# Reshaping a minibinder against a TonB C-terminal domain

The target was a TonB C-terminal domain-containing protein from Erythrobacter. Its site combined an exposed strand edge, a neighboring loop and flanking helices.

Target sequence: MTRYTYKPLRHLAVPVLALGLSLPMVASPALAGDQEQIEVTSKSEMKRWQDKATRKLNNALRQAPGRHSVVPGNGIVQIAFRMGADGRPEQLEVHSNSADWKAERMAKYAVKRLGNISDVPVGNADGARFVANIIFAADQIQHKELKLALARSERARLAAGEAESETIVLGG

The 83-residue starting minibinder: MSKDEIEVKLYTGYISAGDEPYEFTALRISLPDGRIIVIMDDQDGNVSVYVVYEDDEFKEEHIEVSEEEKEFLRRLLNALRSA

The two are predicted to dock like this:
């Protein structure tokens, strides 16, 4: 499940009052088409960005400290974070954790390894909220069960309000 | 340290962010002196050997093994999974 925020182009609204003088050109087909293309492209850009960031999370999990020392508990870890001043993930908080502290540490490590995220395709990256969803399972059957549970949780989060609908989701 | 307390356990994992999970098999051999030898077969068939410590989970030492040794260890892990 993927959500993203459209960048509103409020200043591109043709001045209505310019109409009082030369009104037929207010609706240039090229400008209207460009705005619609920008919105579709922005959805496509966000999806591609999320897929790329999700792949980085996966690769980072393979490199997590302690992955040789301990076996993480099974469950879902959700890490909330923001973009820091250097463009890297900052203010990491555990939104939820149904696994254990070892899984949480691996998840936080993976988020930190995202590196610079300032290329996220939104108008206000400084204000963006992110959440990373990471599934810890022992086998494929449990993984499918946890993936279904995550999908239900995300649907409920989306239904809960507009602030949650503006969160940029990575992972599962 | 008790020389009689060697523990051997086999673990598996299936961890993901998104569609390509990280899968692994790890054989863990706990030694009486507090060292744990980890023989790990991760995604892509890579076999590696580590020494980790019961009292410091972030302290780990990679043990270099030859390709011939990796092949033996891979066969060992496969045999243990089949038992």
């Amino acid at each position: 499940m993927t959500r993203y925020t459209y960048k509103p182009l409020r200043h591109l609204a043709v001045p209505v009052l310019a109409l009082g003088l030369s009104l037929p050109m207010v609706a240039s087909p090229a400008l209207a088409g460009d705005q619609e293309q920008i919105e579709v492209t922005s959805k496509s850009e966000m999806k591609r960005w999320q897929d790329k960031a999700t792949r980085k999370l996966n690769n980072a999990l393979r490199q997590a400290p302690g992955r040789h020392s301990v076996v993480p508990g099974n469950g879902i870890v959700q890490i909330a974070f923001r973009m820091g001043a250097d463009g890297r993930p900052e203010q990491l908080e555990v939104h939820s954790n149904s696994a254990d502290w070892k899984a949480e540490r691996m998840a936080k490590y993976a988020v930190k390894r995202l590196g610079n995220i300032s290329d996220v395709p939104v108008g206000n990256a400084d204000g963006a909220r992110f959440v990373a969803n990471i599934i810890f399972a022992a086998d494929q059957i449990q993984h499918k069960e946890l993936k279904l549970a995550l999908a239900r949780s995300e649907r409920a989060r989306l239904a809960a309000g507009e602030a949650e609908s503006e969160t940029i989701v990575l992972g599962g | 340290m008790s020389k009689d307390e060697i523990e051997v356990k086999l673990y598996t994992g299936y961890i993901s962010a998104g569609d390509e999970p990280y899968e692994f098999t790890a054989l863990r051999i706990s030694l009486p002196d507090g060292r744990i030898i980890v023989i790990m077969d991760d995604q892509d068939g890579n076999v590696s050997v580590y020494v980790v410590y019961e009292d410091d989970e972030f302290k780990e030492e990679h043990i270099e093994v030859s390709e011939e040794e990796k092949e033996f260890l891979r066969r060992l892990l496969n045999a243990l999974r089949s038992a």

All structures and binding effects here came from computation rather than measurement. Each mutant was compared with the parent sequence, meaning the best design up to that point. Changed residues always belong to the binder.

## Tyr14Glu, Gln43Gly and Phe58Lys

This mutant had glutamate in place of Tyr14, glycine in place of Gln43 and lysine in place of Phe58. Tyr14, on the first strand, had rested against target Ala137, Asp139, Gln140 and His143. In the loops, Gln43 had grazed target Arg62, and Phe58 had touched target Pro65 and Arg105.

Together, the changes hurt predicted binding. Glu14 kept its backbone pairing but packed less widely, Gly43 lost contact, and Lys58 met target Trp101. No single change could be blamed.

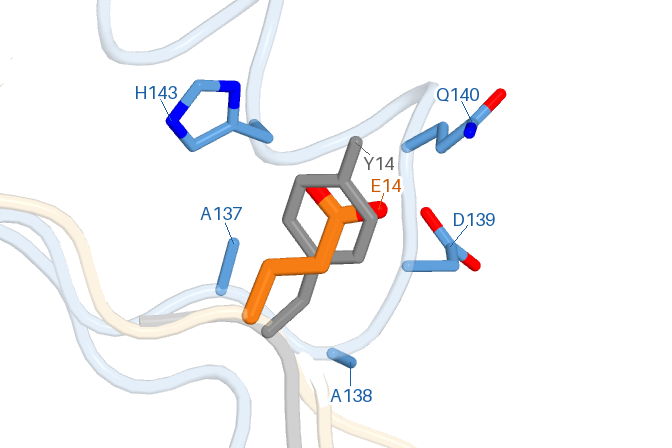
Glutamate in place of Tyr14 near target Ala137, Asp139 and His143, with the old side chain gray, the new one orange and target residues blue. Dashes in these pictures mark polar contacts in a single prediction; the text counts only contacts that most of the models share.

## Tyr14Gln

Glutamine in place of Tyr14 altered the same strand position alone. This binder was predicted to bind more weakly than the parent sequence. Gln14 kept the backbone bond to target Ala137 but stopped packing against it, suggesting that the broad aromatic ring mattered.

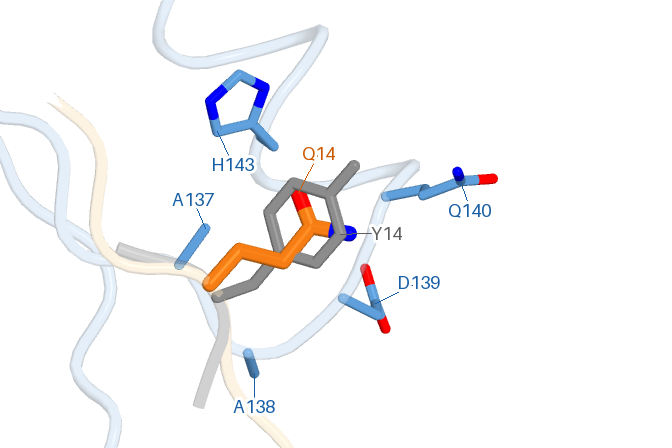
Glutamine in place of Tyr14 near target Ala137, Gln140 and His143.

## Leu73Phe

Phenylalanine went in place of Leu73, a helix residue without lasting target contact. The modeled complex was essentially unaffected. Phe73 also stayed off the interface, which probably explains why.

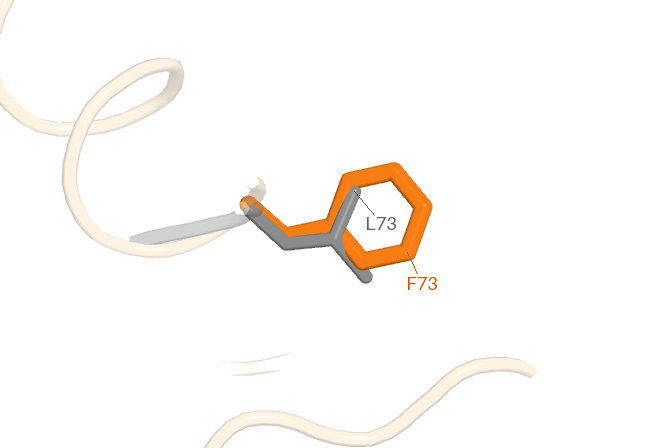
Phenylalanine in place of Leu73, with the old binder overlaid on the new pose and no target residue nearby.

## Arg28Tyr

Tyrosine in place of Arg28 removed a second-strand side chain that hydrogen-bonded to the backbone of target His68 and Ser69. Predicted recognition was poorer. No reliable binding arrangement emerged, perhaps because tyrosine could not reproduce arginine's flexible reach and hydrogen bonding.

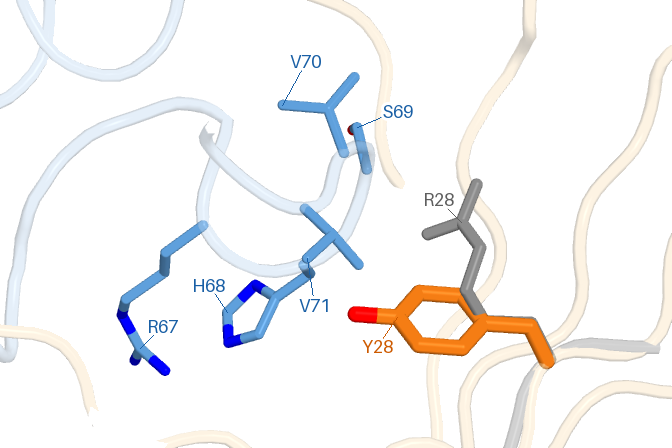
Tyrosine in place of Arg28, overlaid on the earlier pose beside target Arg67 through Val71.

## Phe58Ala

Alanine in place of Phe58 removed the ring lying against target Pro65 and Arg105. Predicted binding was roughly preserved, and the parent sequence stayed. Ala58 only brushed target Gly66, while binder Phe24 gained possibly compensating contact with target Pro72.

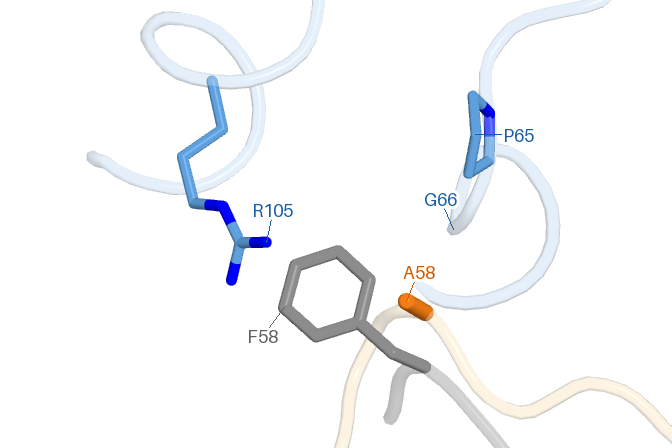
Alanine in place of Phe58 near target Pro65, Gly66 and Arg105.

## Met40Lys

Lysine went in place of Met40, which leaned on target His68 from the third strand. The change helped predicted binding and joined the parent sequence.

Lys40 kept that packing and added a hydrogen bond to the histidine. Its hydrocarbon stem and polar tip likely suited a ring that can both pack and accept a hydrogen bond. Elsewhere, binder Ala17, Pro21 and Glu60 gained hydrogen bonds.

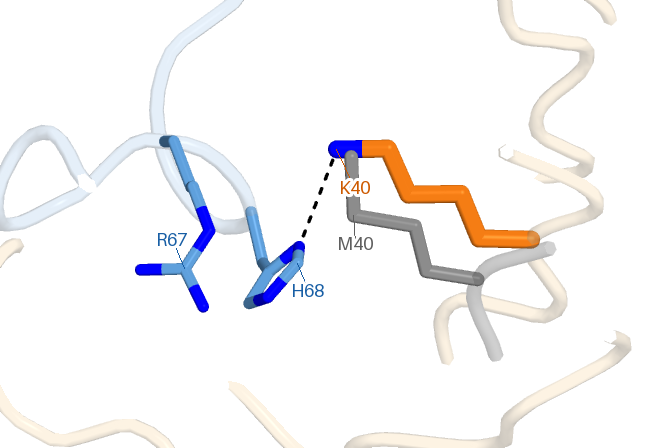
Lysine in place of Met40 near target Arg67 and His68.

## Ala17Tyr

Tyrosine went in place of Ala17, a loop residue that touched target Leu57 and bonded through its backbone to target Asn58, Gly171 and Gly172. This binder was predicted to bind far more weakly. It had no dependable placement, possibly because the ring crowded a snug turn.

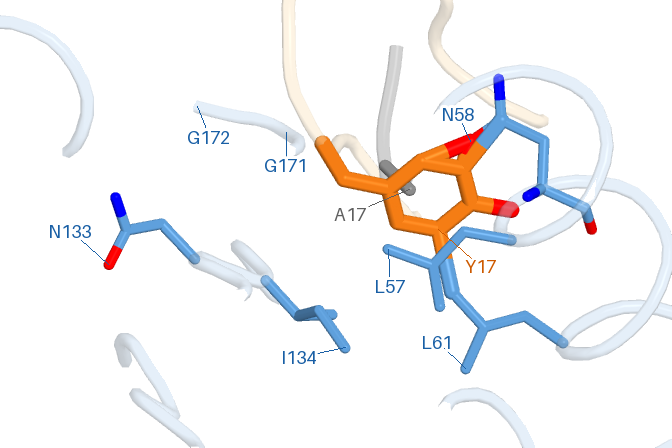
Tyrosine in place of Ala17 near target Leu57, Asn58 and Gly172.

## Ser16Arg, Glu20Arg and Glu57Lys

This mutant had arginine in place of both Ser16 and Glu20, and lysine in place of Glu57. Ser16 had bonded to target Ile135 and His143, Glu20's backbone to target Arg62, and Glu57 had formed a salt bridge with target Arg105.

The modeled complex was greatly destabilized, and its geometry was uncertain. Added positive charge near the target's arginines may have been repulsive.

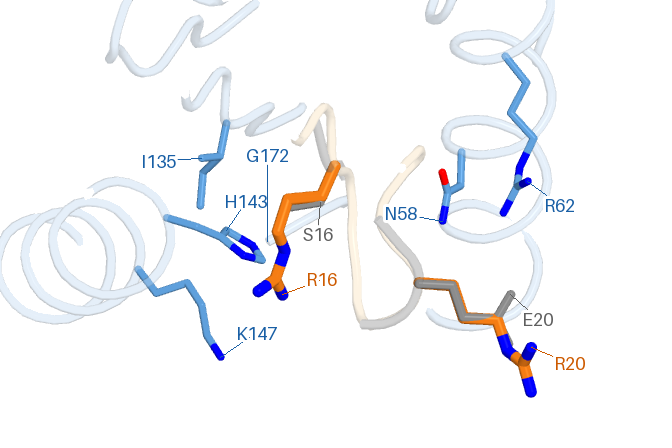
Arginine in place of Ser16 and Glu20 near target Arg62, Ile135 and His143.

## Gly13Met, Arg28Glu and Tyr50His

Methionine went in place of Gly13, glutamate in place of Arg28 and histidine in place of Tyr50, all on strands. Gly13 had skimmed target Ala137 and Ala138, while the others bonded to target His68.

Predicted recognition was far poorer. Met13 packed widely and His50 still engaged the histidine, but Glu28 lost arginine's backbone bonds, as did binder Thr12 its bond to target Ala138. Those losses may have outweighed the extra packing.

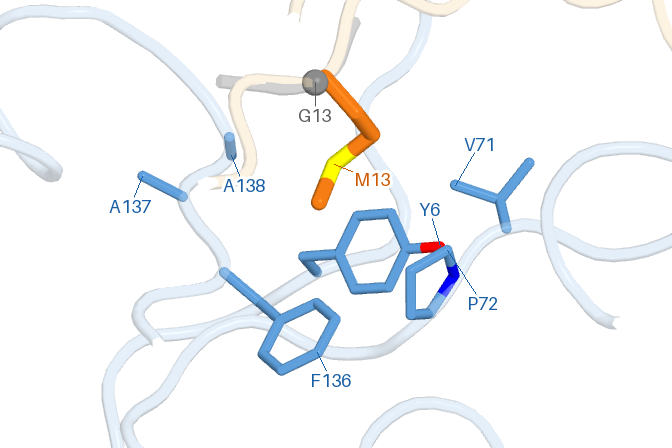
Methionine in place of Gly13 near target Val71, Pro72 and Phe136.

## Glu20Ala, Arg28Asn and Lys40Gln

Alanine in place of Glu20, asparagine in place of Arg28 and glutamine in place of Lys40 altered residues bonded to target Arg62, His68 and Ser69. Predicted binding diminished.

Ala20 made little contact, Asn28 held only target His68, and Gln40 moved to target Arg67. A looser grip on that loop was a plausible cause.

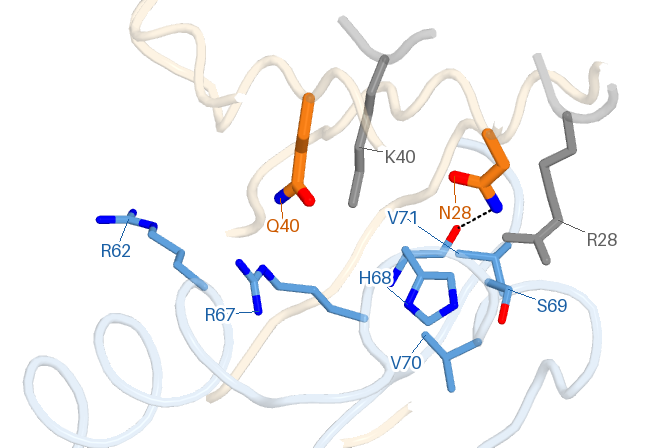
Asparagine in place of Arg28 and glutamine in place of Lys40 near target Arg67, His68 and Ser69.

## Tyr22Leu, Glu57Gly and Glu60Ala

This mutant had leucine in place of Tyr22, glycine in place of Glu57 and alanine in place of Glu60. The originals had engaged target Arg62, Arg105 and the loop around His68, respectively.

The changes were about neutral for predicted binding and were not kept. Leu22 retained its contact, but Glu57's salt bridge and Glu60's hydrogen bonds vanished. The binder shifted, and its Phe24 settled against target Val71 and Pro72, perhaps compensating.

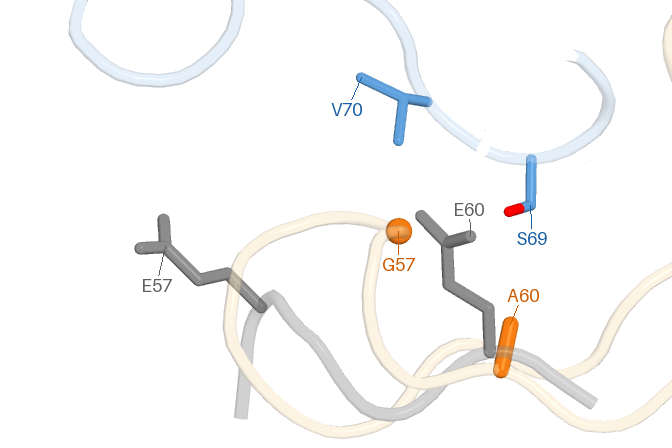
Glycine in place of Glu57 and alanine in place of Glu60 near target Ser69 and Val70, with the old binder overlaid on the new pose.

## His62Tyr

Tyrosine went in place of His62, a loop residue with no persistent target contact. This binder was predicted to bind more weakly. Tyr62 also stayed clear, so direct contacts offered no explanation, although binder Arg28 lost its bonds to the target's backbone.

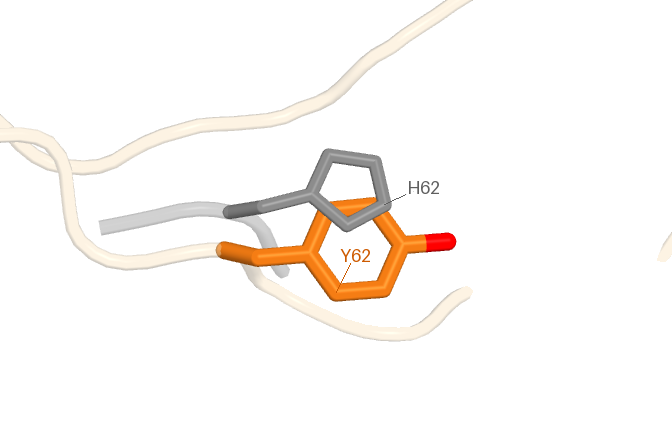
Tyrosine in place of His62, with the old binder overlaid on the new pose and no target residue nearby.

## Gly13Trp, Glu57Gln and Glu60His

Tryptophan went in place of Gly13, glutamine in place of Glu57 and histidine in place of Glu60. The glycine had hardly met the target, whereas the glutamates held its Arg105 and the loop around its His68.

The modeled complex was strongly destabilized. Trp13 reached target Val71 and Pro72, but Gln57 lost the salt bridge and His60 the loop bonds. Bulk, lost polar contacts or both could have been responsible.

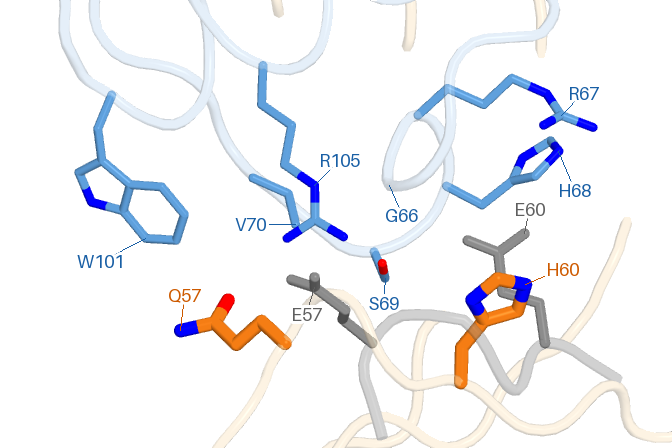
Histidine in place of Glu60 and glutamine in place of Glu57 near target His68, Ser69 and Arg105.

## Ile15Met, Glu20Asp and Lys40Leu

This mutant had methionine in place of Ile15, aspartate in place of Glu20 and leucine in place of Lys40. Ile15 had nestled against target Leu61 and Phe136, while the others bonded to target Arg62 and His68.

Predicted recognition was much poorer, even though Met15 touched more residues and Asp20 formed a salt bridge with target Arg62. Leu40 could not hydrogen-bond to the histidine, which may have contributed.

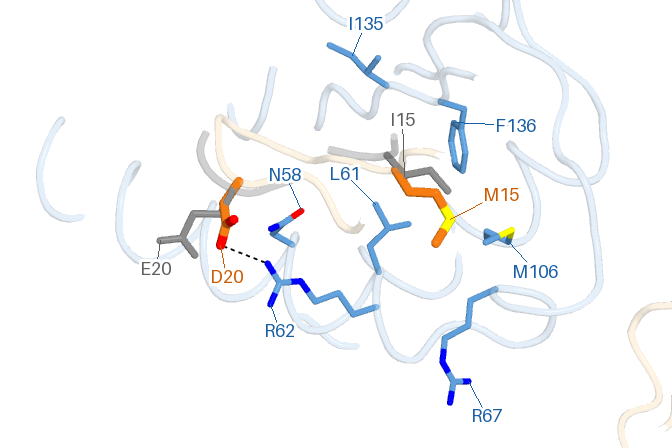
Methionine in place of Ile15 and aspartate in place of Glu20 near target Leu61, Arg62 and Phe136.

## Ala17Met, Glu57Leu and Glu60Asp

Methionine in place of Ala17, leucine in place of Glu57 and aspartate in place of Glu60 altered loop contacts with target Leu57, Arg105 and His68. Predicted binding diminished sharply, leaving no trustworthy arrangement. Crowding at position 17 would fit the earlier tyrosine result, but was not isolated here.

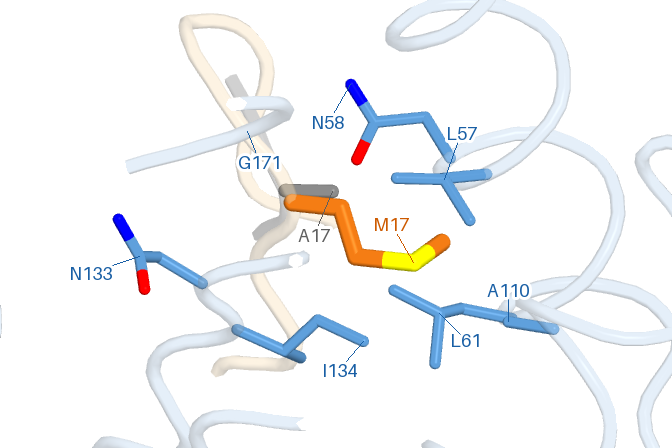
Methionine in place of Ala17, overlaid on the earlier pose near target Leu57, Asn58 and Leu61.

## Gly13Ala, Glu20Asp and Glu23Tyr

Alanine went in place of Gly13, aspartate in place of Glu20 and tyrosine in place of Glu23. Gly13 had grazed target Ala137 and Ala138, Glu20's backbone had bonded to target Arg62, and second-strand Glu23 lay off the interface.

The changes helped predicted binding, and all entered the parent sequence. Ala13 met target Pro72, Asp20's backbone bonded to target Asn58, and Tyr23 stayed clear. Binder Tyr11 gained bonds to the backbone of target Ser69 and Val70. Alanine's methyl group may have filled a small gap, though its contribution was not isolated.

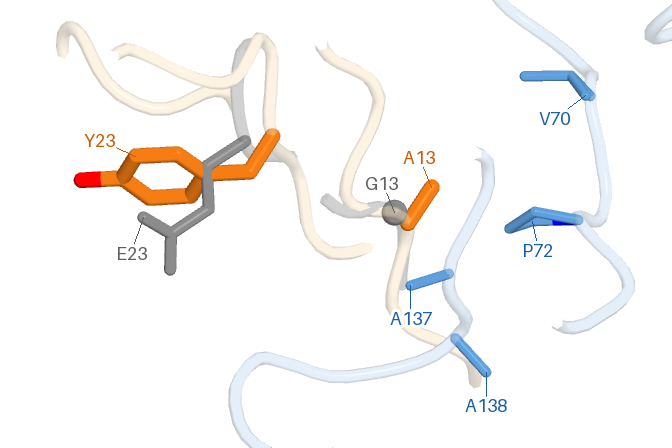
Alanine in place of Gly13 and tyrosine in place of Glu23, shown with target Val70, Pro72 and Ala137.

## Tyr50Thr, His62Tyr and Glu69Ala

This mutant had threonine in place of Tyr50, tyrosine in place of His62 and alanine in place of helical Glu69. Only Tyr50 had steadily engaged the target, at His68.

This binder was predicted to bind about as strongly as the parent sequence and was not kept. Thr50 retained packing while Tyr62 took over hydrogen bonding to the histidine, so one tyrosine apparently stood in for another.

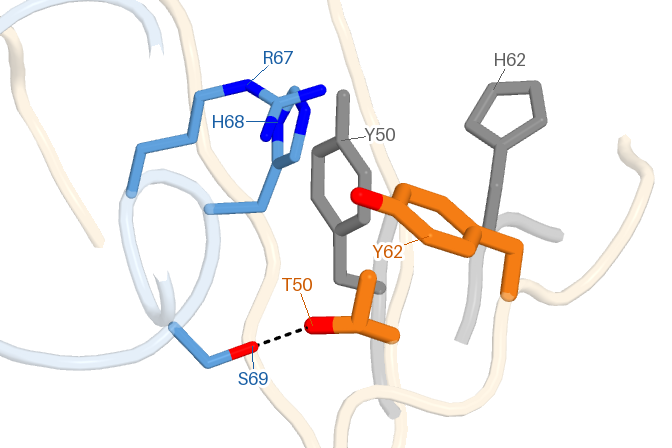
Threonine in place of Tyr50 and tyrosine in place of His62 near target Arg67, His68 and Ser69.

## The resulting design and what the target favored

The best design had alanine in place of Gly13, aspartate in place of Glu20, tyrosine in place of Glu23 and lysine in place of Met40. Its predicted binding was far better than the starting design's, with a confidently modeled interface.

Final sequence: MSKDEIEVKLYTAYISAGDDPYYFTALRISLPDGRIIVIKDDQDGNVSVYVVYEDDEFKEEHIEVSEEEKEFLRRLLNALRSA

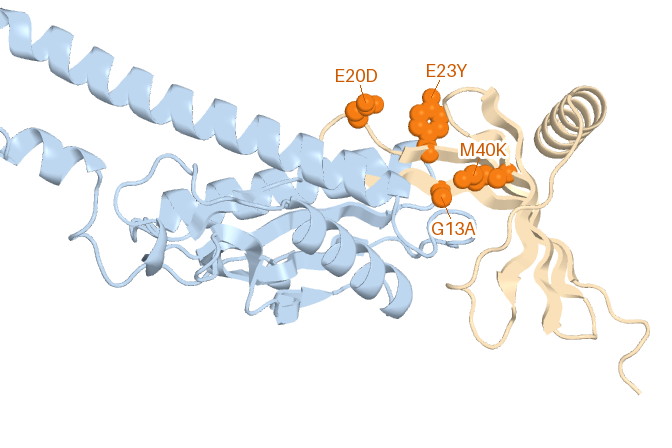
The final complex, with the target pale blue, the binder pale orange and changed side chains as orange spheres.

The predictions favored a binder strand paired with target Ile135 and Ala137, carrying aromatic Tyr14, hydrophobic Ile15 and small, polar Ser16. Alanine suited binder positions 13 and 17. Every mutant with a bulky residue at either fared far worse, although only Tyr17 was tested alone.

Along the target loop around His68, the predictions favored side chains that both pack and hydrogen-bond: binder Tyr11, Arg28, Lys40 and Tyr50. Acidic binder residues at 19, 44 and 57 complemented nearby target lysines and arginines, and Glu60 held the loop backbone, though Glu57, Phe58 and Glu60 were dispensable in some settings. The models argued against replacing Arg28, removing Lys40's polar tip or piling positive charge near the target's arginines, with the last two warnings resting partly or wholly on combined changes.